# Tuning a nanobody against a bacterial DNA-binding protein

The target is a bacterial DNA-binding protein: MNQKSYIVNLGGLTDDDHPFGNVQGKATFRKLLDVVEAHPQYALFGISLADIEATDASFPRESVVAVAKHFKGERGFFLKDVKNRDLLDNWSYAAHAKDQPLTVWDGDNFEVIGPEISSSAKELLHYVLSKRSVTAAKVAETLEISVPNASTKLKKLLDQGYILRAEETAESGGIEYVYHAIGESA

The starting binder is a 121-residue nanobody: EVQLVESGGGVVQPGGSLRLSCAASGFTFALYDMYWYRQAAGIERELIARINVGGSTDYVDSVKGRFTISRDNSENTMYLQMNSLRAEDTGLYYCAAAVAPFFGSPEIDYWGQGTLVTVSS

A model of the two together, with the target as the first chain:
């Protein structure tokens, strides 16, 4: 059930509390690649904005959003310690521009930024993020739909970069897919 | 058609109790965070309690320890148990549902019509 996340203090990589522009963005992208390569045991990376006062939209687009897109489906990146709405709005523009969602977490609370999705997809995503992990069987039961239909809906969220998937041992002893929130453990 | 229908409001003495219910239809209740808001005369509607999909609850300080929010997904119903009622608890109580953002006030997807609670001696 519990996936551990590796927490990266973004300010430590930038040495700047107001990083901006493509150049700083691409430099930070390279440093984030090094962090992921140094931590192969982690599927989830939390990007802390505790030491970031402000950014433009270009910096996150070329850094955190770009690395999330680069590893989509394999590694998940989420945001934490976001200070205010203005900062988040710039990061939302960045996520939208790259067609790559990110989820911001504060305890049990979360907000997804990035591209628009349908109401039904938003409802399912909210459910997965709230539960932290689900199977297609559980989703099928909750939505009163077939397991193949639930699996298709979950795979679409996976392919779009909203969630991750892992093979896990079922209680019955077989192998099943479990879909995981890109975020902190419950 | 989405509907949220509150019930259980009424007149009660200070120190008394009431239990509000919110019956939901027209959407998949189990996928939504649920909220109680209250509006006293001449005041903006205020959030007082939240219960998320996972069952975690939050309350404003003025009702902590006196009010309990709960949900029953099999009955598509949310509840608010209100104990130790005070005159300042008087107002319209609204049920609300959202797939919520977390900065600032939630962006509410659906509202109920409200049920009146009057606490008077």
């Amino acid at each position: 059930m519990n996936q551990k996340s590796y927490i990266v203090n973004l300010g430590g990589l930038t040495d700047d509390d107001h990083p901006f522009g493509n150049v700083q963005g691409k430099a930070t992208f390279r440093k984030l690649l090094d962090v992921v390569e140094a931590h192969p045991q982690y599927a989830l990376f939390g990007i802390s904005l505790a030491d970031i006062e402000a950014t433009d939209a270009s910096f996150p687009r070329e850094s955190v959003v770009a690395v999330a897109k680069h590893f989509k489906g394999e590694r998940g990146f989420f945001l934490k310690d976001v200070k205010n709405r203005d900062l988040l709005d710039n990061w939302s523009y960045a996520a939208h521009a790259k067609d790559q969602p990110l989820t911001v977490w504060d305890g049990d609370n979360f907000e997804v930024i990035g591209p628009e999705i349908s109401s039904s997809a938003k409802e399912l995503l909210h459910y997965v993020l709230s539960k932290r992990s689900v199977t297609a069987a559980k989703v099928a039961e909750t939505l009163e739909i077939s397991v193949p239909n639930a699996s298709t809906k979950l795979k679409k969220l996976l392919d779009q970069g909203y969630i991750l998937r892992a093979e896990e041992t079922a209680e019955s002893g077989g192998i099943e897919y479990v879909y995981h929130a890109i975020g902190e453990s419950a | 058609e989405v509907q949220l229908v509150e019930s259980g409001g009424g007149v009660v003495q200070p120190g008394g109790s009431l239990r509000l219910s919110c019956a939901a239809s027209g959407f998949t209740f189990a996928l939504y965070d649920m909220y109680w808001y209250r509006q006293a005369a001449g005041i903006e509607r205020e959030l007082i309690a939240r219960i998320n999909v996972g069952g975690s609850t939050d309350y404003v300080d003025s009702v902590k320890g006196r009010f309990t929010i709960s949900r029953d997904n099999s009955e598509n119903t949310m509840y608010l148990q209100m104990n130790s009622l005070r005159a300042e608890d008087t107002g319209l109580y609204y049920c609300a549902a959202a797939v919520a953002p977390f900065f600032g006030s939630p962006e509410i997807d659906y509202w109920g019509q409200g049920t009146l609670v009057t606490v008077s001696s």

The site spans two kinds of surface. On the helical side, target residues K122, E123, H126, Y127, S130 and L143 meet the nanobody's three binding loops, CDR1, CDR2 and CDR3. Next door, a stretch of strand and loop from target D106 to E111 meets CDR2 and CDR3, with target L88 nearby.

All structures and binding effects here are computed rather than measured, so they may be mistaken. Each variant is compared with its parent, the best design so far. Changes are always in the binder, and numbering is sequential along each chain, with no antibody scheme applied.

## S to F at position 56

In CDR2, S56 makes a hydrogen bond to target D108. The predicted outcome of putting phenylalanine here is no real change in binding, so the parent stays.

The ring rests against target D108, while binder L31 loses contact with target E123. The new packing may roughly offset what is lost.

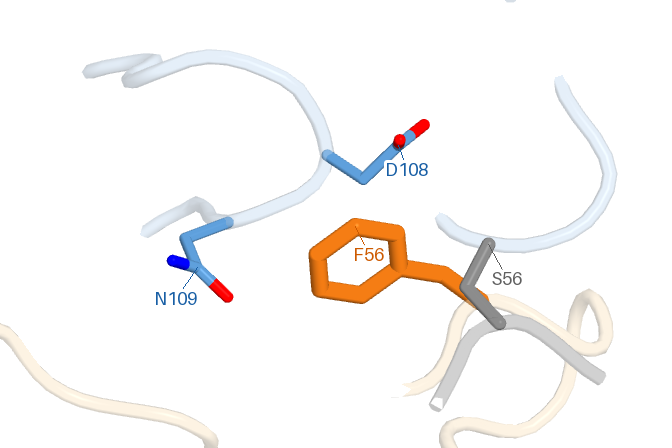
S to F at position 56 beside target D108 and N109, with the old side chain gray, the new one orange and target residues blue. In every panel, a dashed line is a polar contact in that particular model; some don't hold up in repeat predictions, and the text doesn't count them.

## A to S at position 30, D to T at 33, V to L at 99, F to L at 103

In CDR1, A30 grazes target Y127 and T142, and D33 hydrogen-bonds to target H126. In CDR3, V99 lies against target K122 and H126, and F103 against target L88. Carrying all four changes, the binder is predicted to bind more weakly than the parent, which is kept.

The variant cannot be placed reliably on the target. Losing the aspartate that pairs with target H126 could matter, but the four effects cannot be separated.

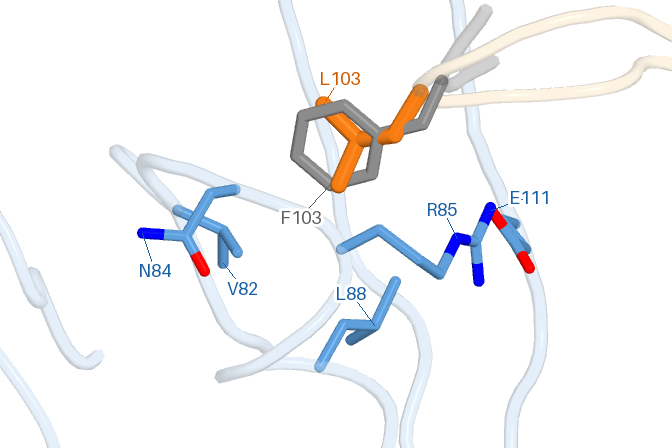
F to L at position 103, with target R85, L88 and E111 among its neighbors.

## L to I at position 31, Y to N at 32, G to R at 54, P to Y at 101

Binder L31 touches target E123, Y127 and L143, and binder Y32 hydrogen-bonds to that same glutamate. G54 in CDR2 brushes target S130, while P101 in CDR3 meets target E111. The computed verdict on this set is a loss, and it is dropped.

No dependable structure emerges. Shortening Y32 may break its bond to the target, though any of the changes could be responsible.

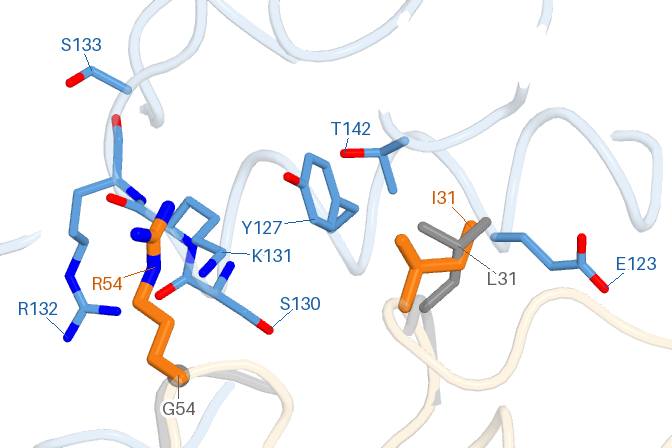
L to I at position 31 and G to R at 54, overlaid on the parent's pose near target E123, Y127, S130 and K131.

## L to K at position 31

L31 in CDR1 sits among target E123, Y127 and L143. When introduced on its own, lysine is predicted to impair binding, so leucine stays.

The variant's contacts are uncertain. A nearby glutamate might seem to welcome a positive charge, but the target's tyrosine and leucine probably make this spot better suited to a nonpolar side chain.

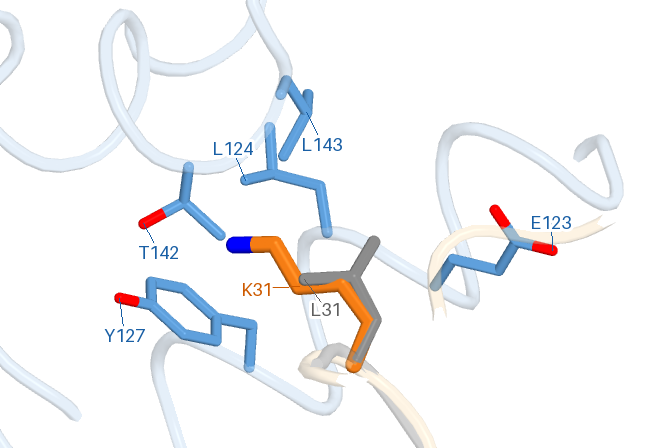
L to K at position 31, overlaid on the parent's pose beside target E123, Y127 and L143.

## R to N at position 50

R50 in CDR2 hydrogen-bonds to target N109. Asparagine here gives a lower predicted affinity and is not kept.

There is no trustworthy pose to inspect. The smaller side chain may fall short of the target or give its own loop less support.

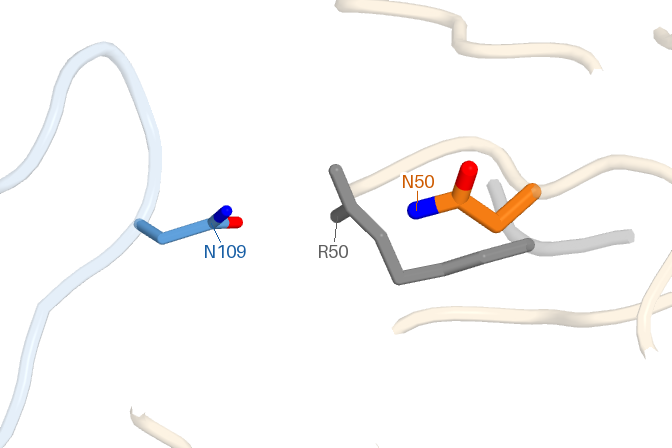
R to N at position 50, with target N109.

## V to N at position 99

V99 in CDR3 rests on target K122 and H126. With asparagine in place, predicted binding falls, and the parent stands.

The new contacts are unresolved. A polar amide is plausibly a poor substitute for valine against a histidine ring and the hydrocarbon part of a lysine.

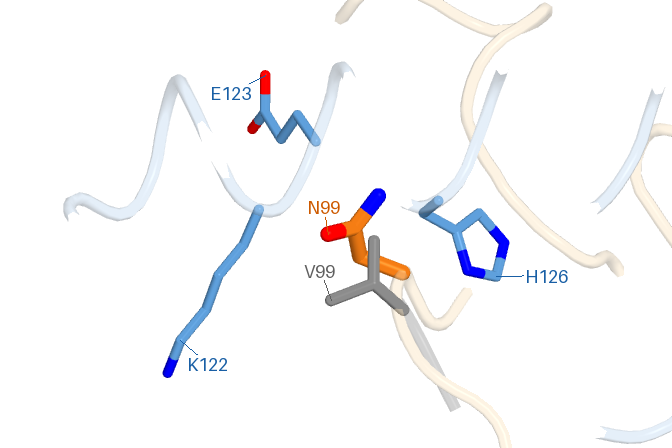
V to N at position 99, with target K122, E123 and H126.

## A to P at position 100

A100 in CDR3 makes only glancing contact with target H126. The predicted outcome of changing it to proline is a large gain in binding, and this variant becomes the parent.

P100 nestles against target F110 and H126. Binder F102 also picks up target V112, I117 and K122, while binder V99 lets go of that lysine. Proline restricts the backbone, so the gain may come from a reshaped loop as well as from direct contact.

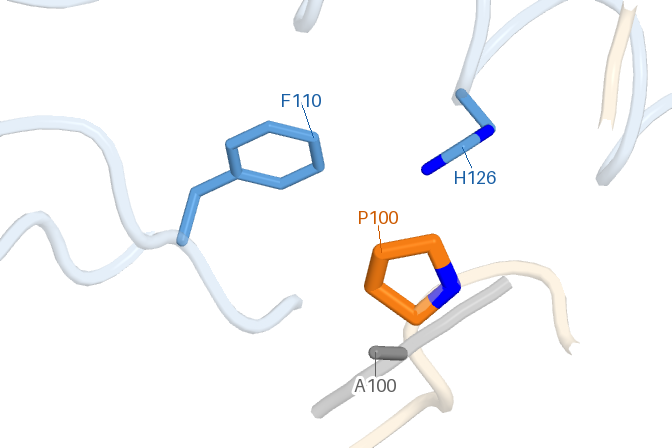
A to P at position 100, with target F110 and H126.

## F to L at position 103

In the new parent, F103 touches target L88, D89, S92, E111 and I113, and its backbone hydrogen-bonds to that of target V112. Carrying leucine here, the binder is expected to match the parent, so F103 stays.

Leucine gives up target D89 and S92 but keeps the other contacts and the backbone bond. An aromatic ring seems unnecessary for this part of the fit.

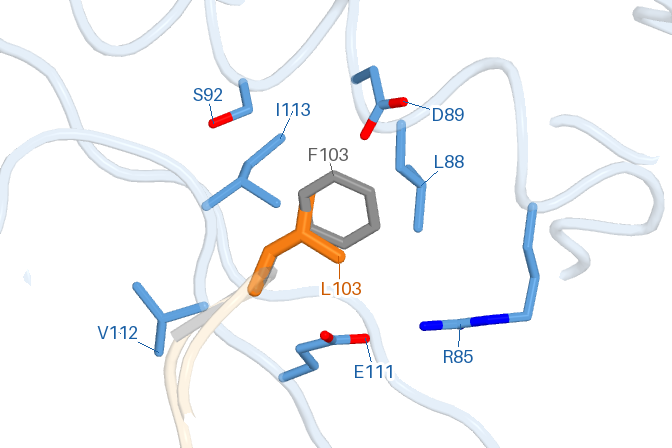
F to L at position 103, with target L88, D89, S92, E111, V112 and I113.

## L to N at position 31, V to H at 53, V to Y at 99, F to W at 102

Binder L31 and V53 both lean on target Y127, and binder V99 on target E123 and H126. F102 in CDR3 occupies a largely hydrophobic patch that includes target V112, I117, L125 and Y162. The modelled verdict is a large loss, and the parent is unchanged.

No reliable binding arrangement is found. Three side chains grow and a leucine turns polar, so crowding and lost hydrophobic contact are both possible causes.

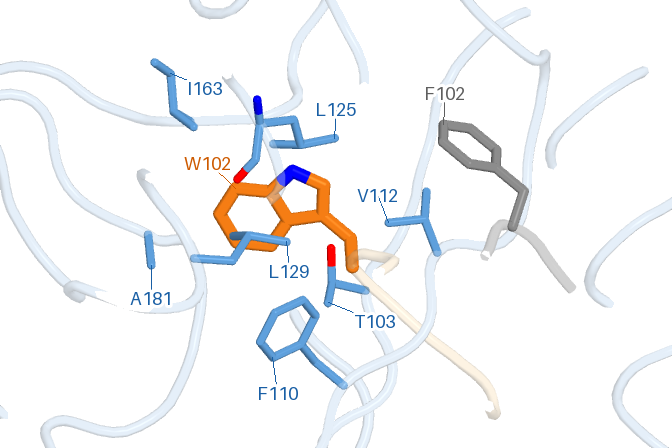
F to W at position 102, overlaid on the parent's pose near target F110, V112, L125 and L129.

## P to L at position 101

P101 in CDR3 only skims target E111 and V112. When introduced into this parent, leucine is predicted to impair binding severely, so proline stays.

Such light contacts do not explain the loss, and the variant's pose is uncertain. The adjacent prolines at 100 and 101 may together hold this version of the loop in shape.

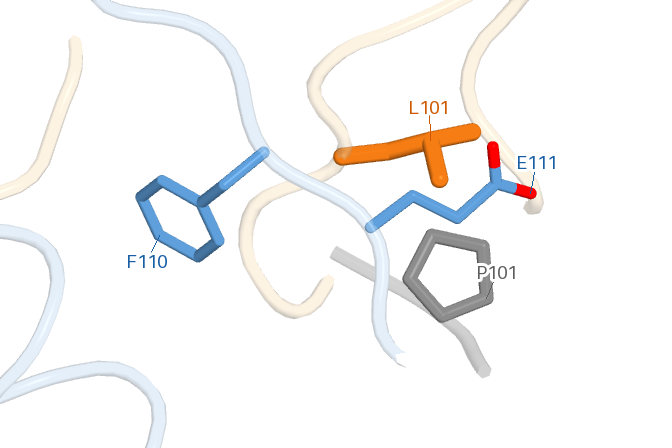
P to L at position 101, overlaid on the parent's pose beside target F110 and E111.

## A to Y at position 30

A30 in CDR1 lies just within reach of target Y127 and T142. Tyrosine here gives a far lower computed affinity and is discarded.

The binder has no convincing placement. A light contact need not mean spare room, and the large ring may simply not fit.

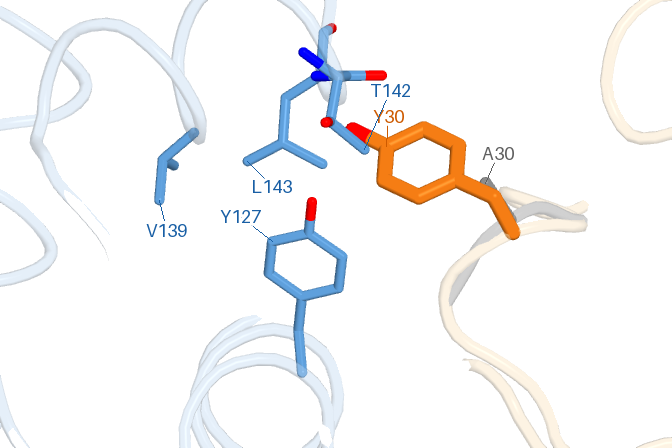
A to Y at position 30, overlaid on the parent's pose near target Y127, T142 and L143.

## L to Y at position 31, D to N at 33, V to D at 53, F to Y at 102

Binder L31 and V53 share target Y127, binder D33 bonds to target H126, and binder F102 lies against target V112, I117 and L125, among others. With these four changes in place, predicted binding falls sharply, and none is kept.

The new contacts cannot be read with confidence. Adding polar groups to three nonpolar positions may be costly, but no single change can be blamed.

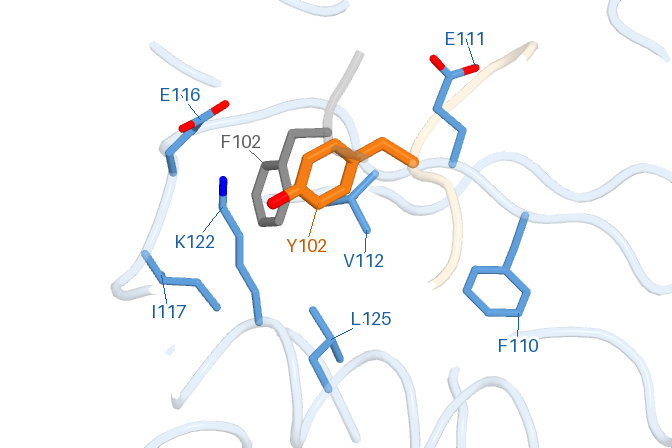
F to Y at position 102, overlaid on the parent's pose among target V112, I117, K122 and L125.

## P to N at position 100

P100 in CDR3 presses against target F110 and H126. The modelled outcome of changing it to asparagine is a large gain, making this variant the parent.

N100 touches target K122 instead, and binder P101 now settles onto target F110, V112 and L125. Proline improves on alanine and asparagine on proline, each time with new contacts for a neighbor. This suggests that position 100 acts largely through how it arranges the loop.

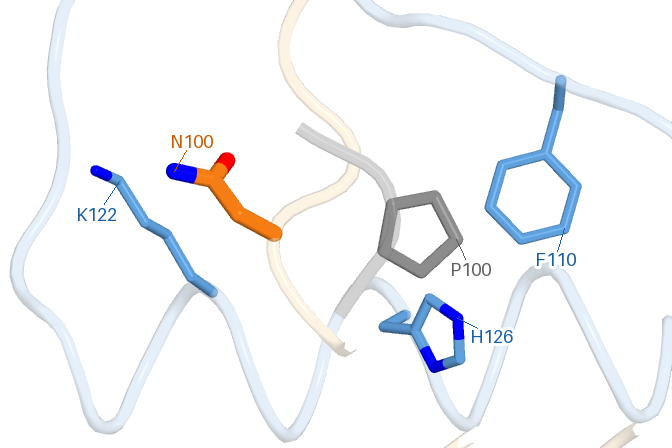
P to N at position 100, with target F110, K122 and H126.

## L to M at position 31, P to L at 101, F to K at 102, S to P at 105

Binder L31 touches target E123, Y127 and L143. In CDR3, P101 and F102 both contact target V112, K122 and L125, while binder S105 has no lasting contact. Carrying all four changes, the binder is predicted to bind more strongly than the parent and replaces it.

M31 covers target Y127, T142 and L143, keeping a backbone bond to target H126. Binder L101 lies against target F110, V112, K122 and H126, binder K102 turns to target E111, and P105 makes no steady contact. Binder T28 gains target T142 and L143, and binder V53 gains target K131. In exchange, binder N100 leaves target K122, and binder F103 loses target I113 and its backbone bond to target V112.

Broader contact on the helical side may help, though no one change earns the credit. Leucine at 101 is very costly by itself in an earlier parent, so its effect appears to depend on its neighbors.

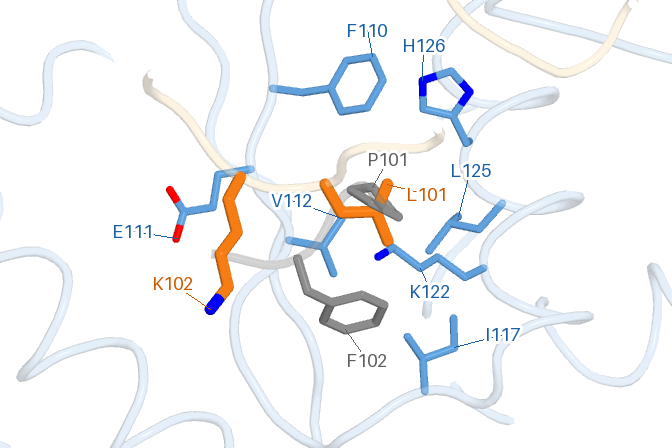
P to L at position 101 and F to K at 102, with target F110, E111, V112, K122 and H126.

## G to L at position 54

G54 in CDR2 lightly brushes target S130. The computed verdict on leucine is neutral, so glycine remains.

L54 reaches target K131, while binder R50 loses its hydrogen bond to target N109. The two effects may cancel, or both may be small.

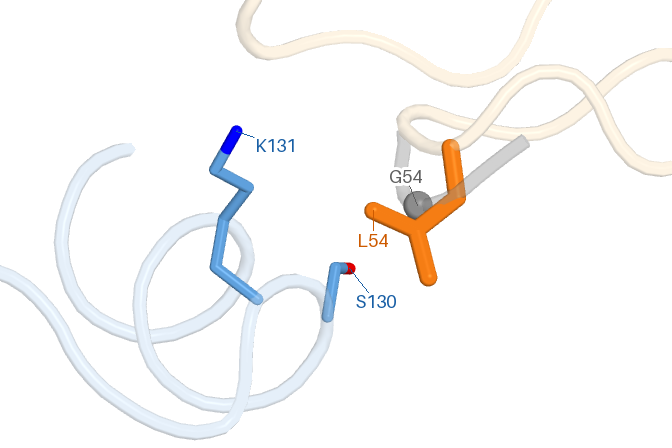
G to L at position 54, with target S130 and K131.

## A to W at position 30, R to S at 50, N to H at 52, K to N at 102

Binder A30 grazes target Y127 and T142. In CDR2, R50 bonds to target N109 and N52 has no stable contact, while K102 in CDR3 touches target E111. When introduced together, these changes are predicted to impair binding greatly, and the parent is kept.

The nanobody adopts a different pose. W30 lands on target F71, E74 and R75, and the other three new residues make no steady contact. Tryptophan may be too large for the original site, as tyrosine seems to be, but this variant does not isolate it.

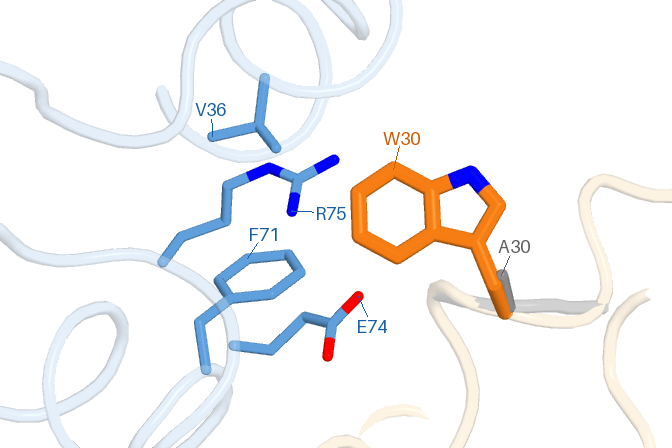
A to W at position 30 near target F71, E74 and R75, with the parent overlaid on the variant's pose.

## V to I at position 99

V99 in CDR3 contacts target K122, E123 and H126, with a backbone hydrogen bond to the lysine. Isoleucine leaves the predicted affinity about the same and is not carried forward.

I99 touches the same residues without that bond. Binder S56 gains packing against target D108, and binder Y32 loses its packing against target E123. Isoleucine probably passes because it shares valine's nonpolar, beta-branched shape.

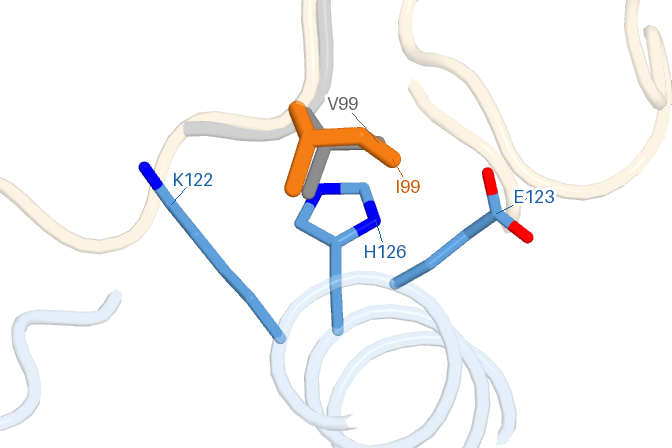
V to I at position 99, with target K122, E123 and H126.

## R to Y at position 50

R50 in CDR2 hydrogen-bonds to target N109 in this parent too. With tyrosine in place, predicted binding stays level, and arginine is retained.

Y50 scarcely reaches target N109, so the hydrogen bond looks dispensable here. The earlier loss with asparagine may reflect its smaller size, although that variant has a different parent.

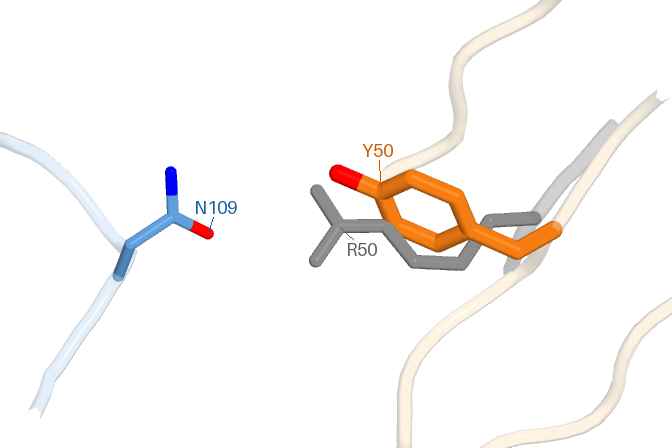
R to Y at position 50, with target N109.

## The resulting design

The best design overall is: EVQLVESGGGVVQPGGSLRLSCAASGFTFAMYDMYWYRQAAGIERELIARINVGGSTDYVDSVKGRFTISRDNSENTMYLQMNSLRAEDTGLYYCAAAVNLKFGPPEIDYWGQGTLVTVSS

It carries L to M at position 31, A to N at 100, P to L at 101, F to K at 102 and S to P at 105. It is predicted to bind far better than the starting nanobody, and its interface is modelled with confidence.

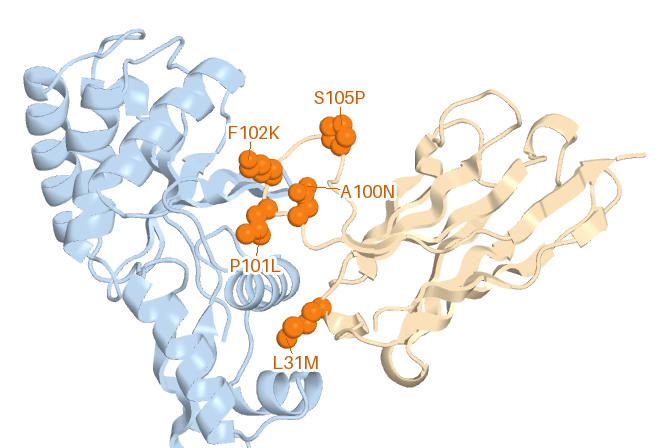
The whole final complex, with the target pale blue, the binder pale orange and side chains that differ from the start as orange spheres.

## What this target wants from a binder

On the helical side, the predictions favor nonpolar contact around target Y127 and L143, supplied by binder M31 and V53 with help from T28. Binder Y32 and D33 add hydrogen bonds to target E123 and H126, though neither is tested alone. At binder position 99, a compact hydrophobic residue, valine or isoleucine, suits the surface by target K122 and H126.

On the strand side, the predictions favor a CDR3 that brings hydrophobic side chains onto target F110 and V112 and pairs with the backbone of V112. In the final design, binder L101 does both, while binder F103 extends the contact to target L88 and V104. The largest predicted gains come at binder position 100, where asparagine does best, apparently by positioning its neighbors. Positions 100 to 102 are therefore best judged together.

The predictions tolerate phenylalanine at binder position 56, leucine at 54 or 103 and tyrosine at 50, each in the parent where it is tried. They argue against a bulky ring at 30, lysine at 31, asparagine at 50 or 99, and leucine at 101 when proline precedes it.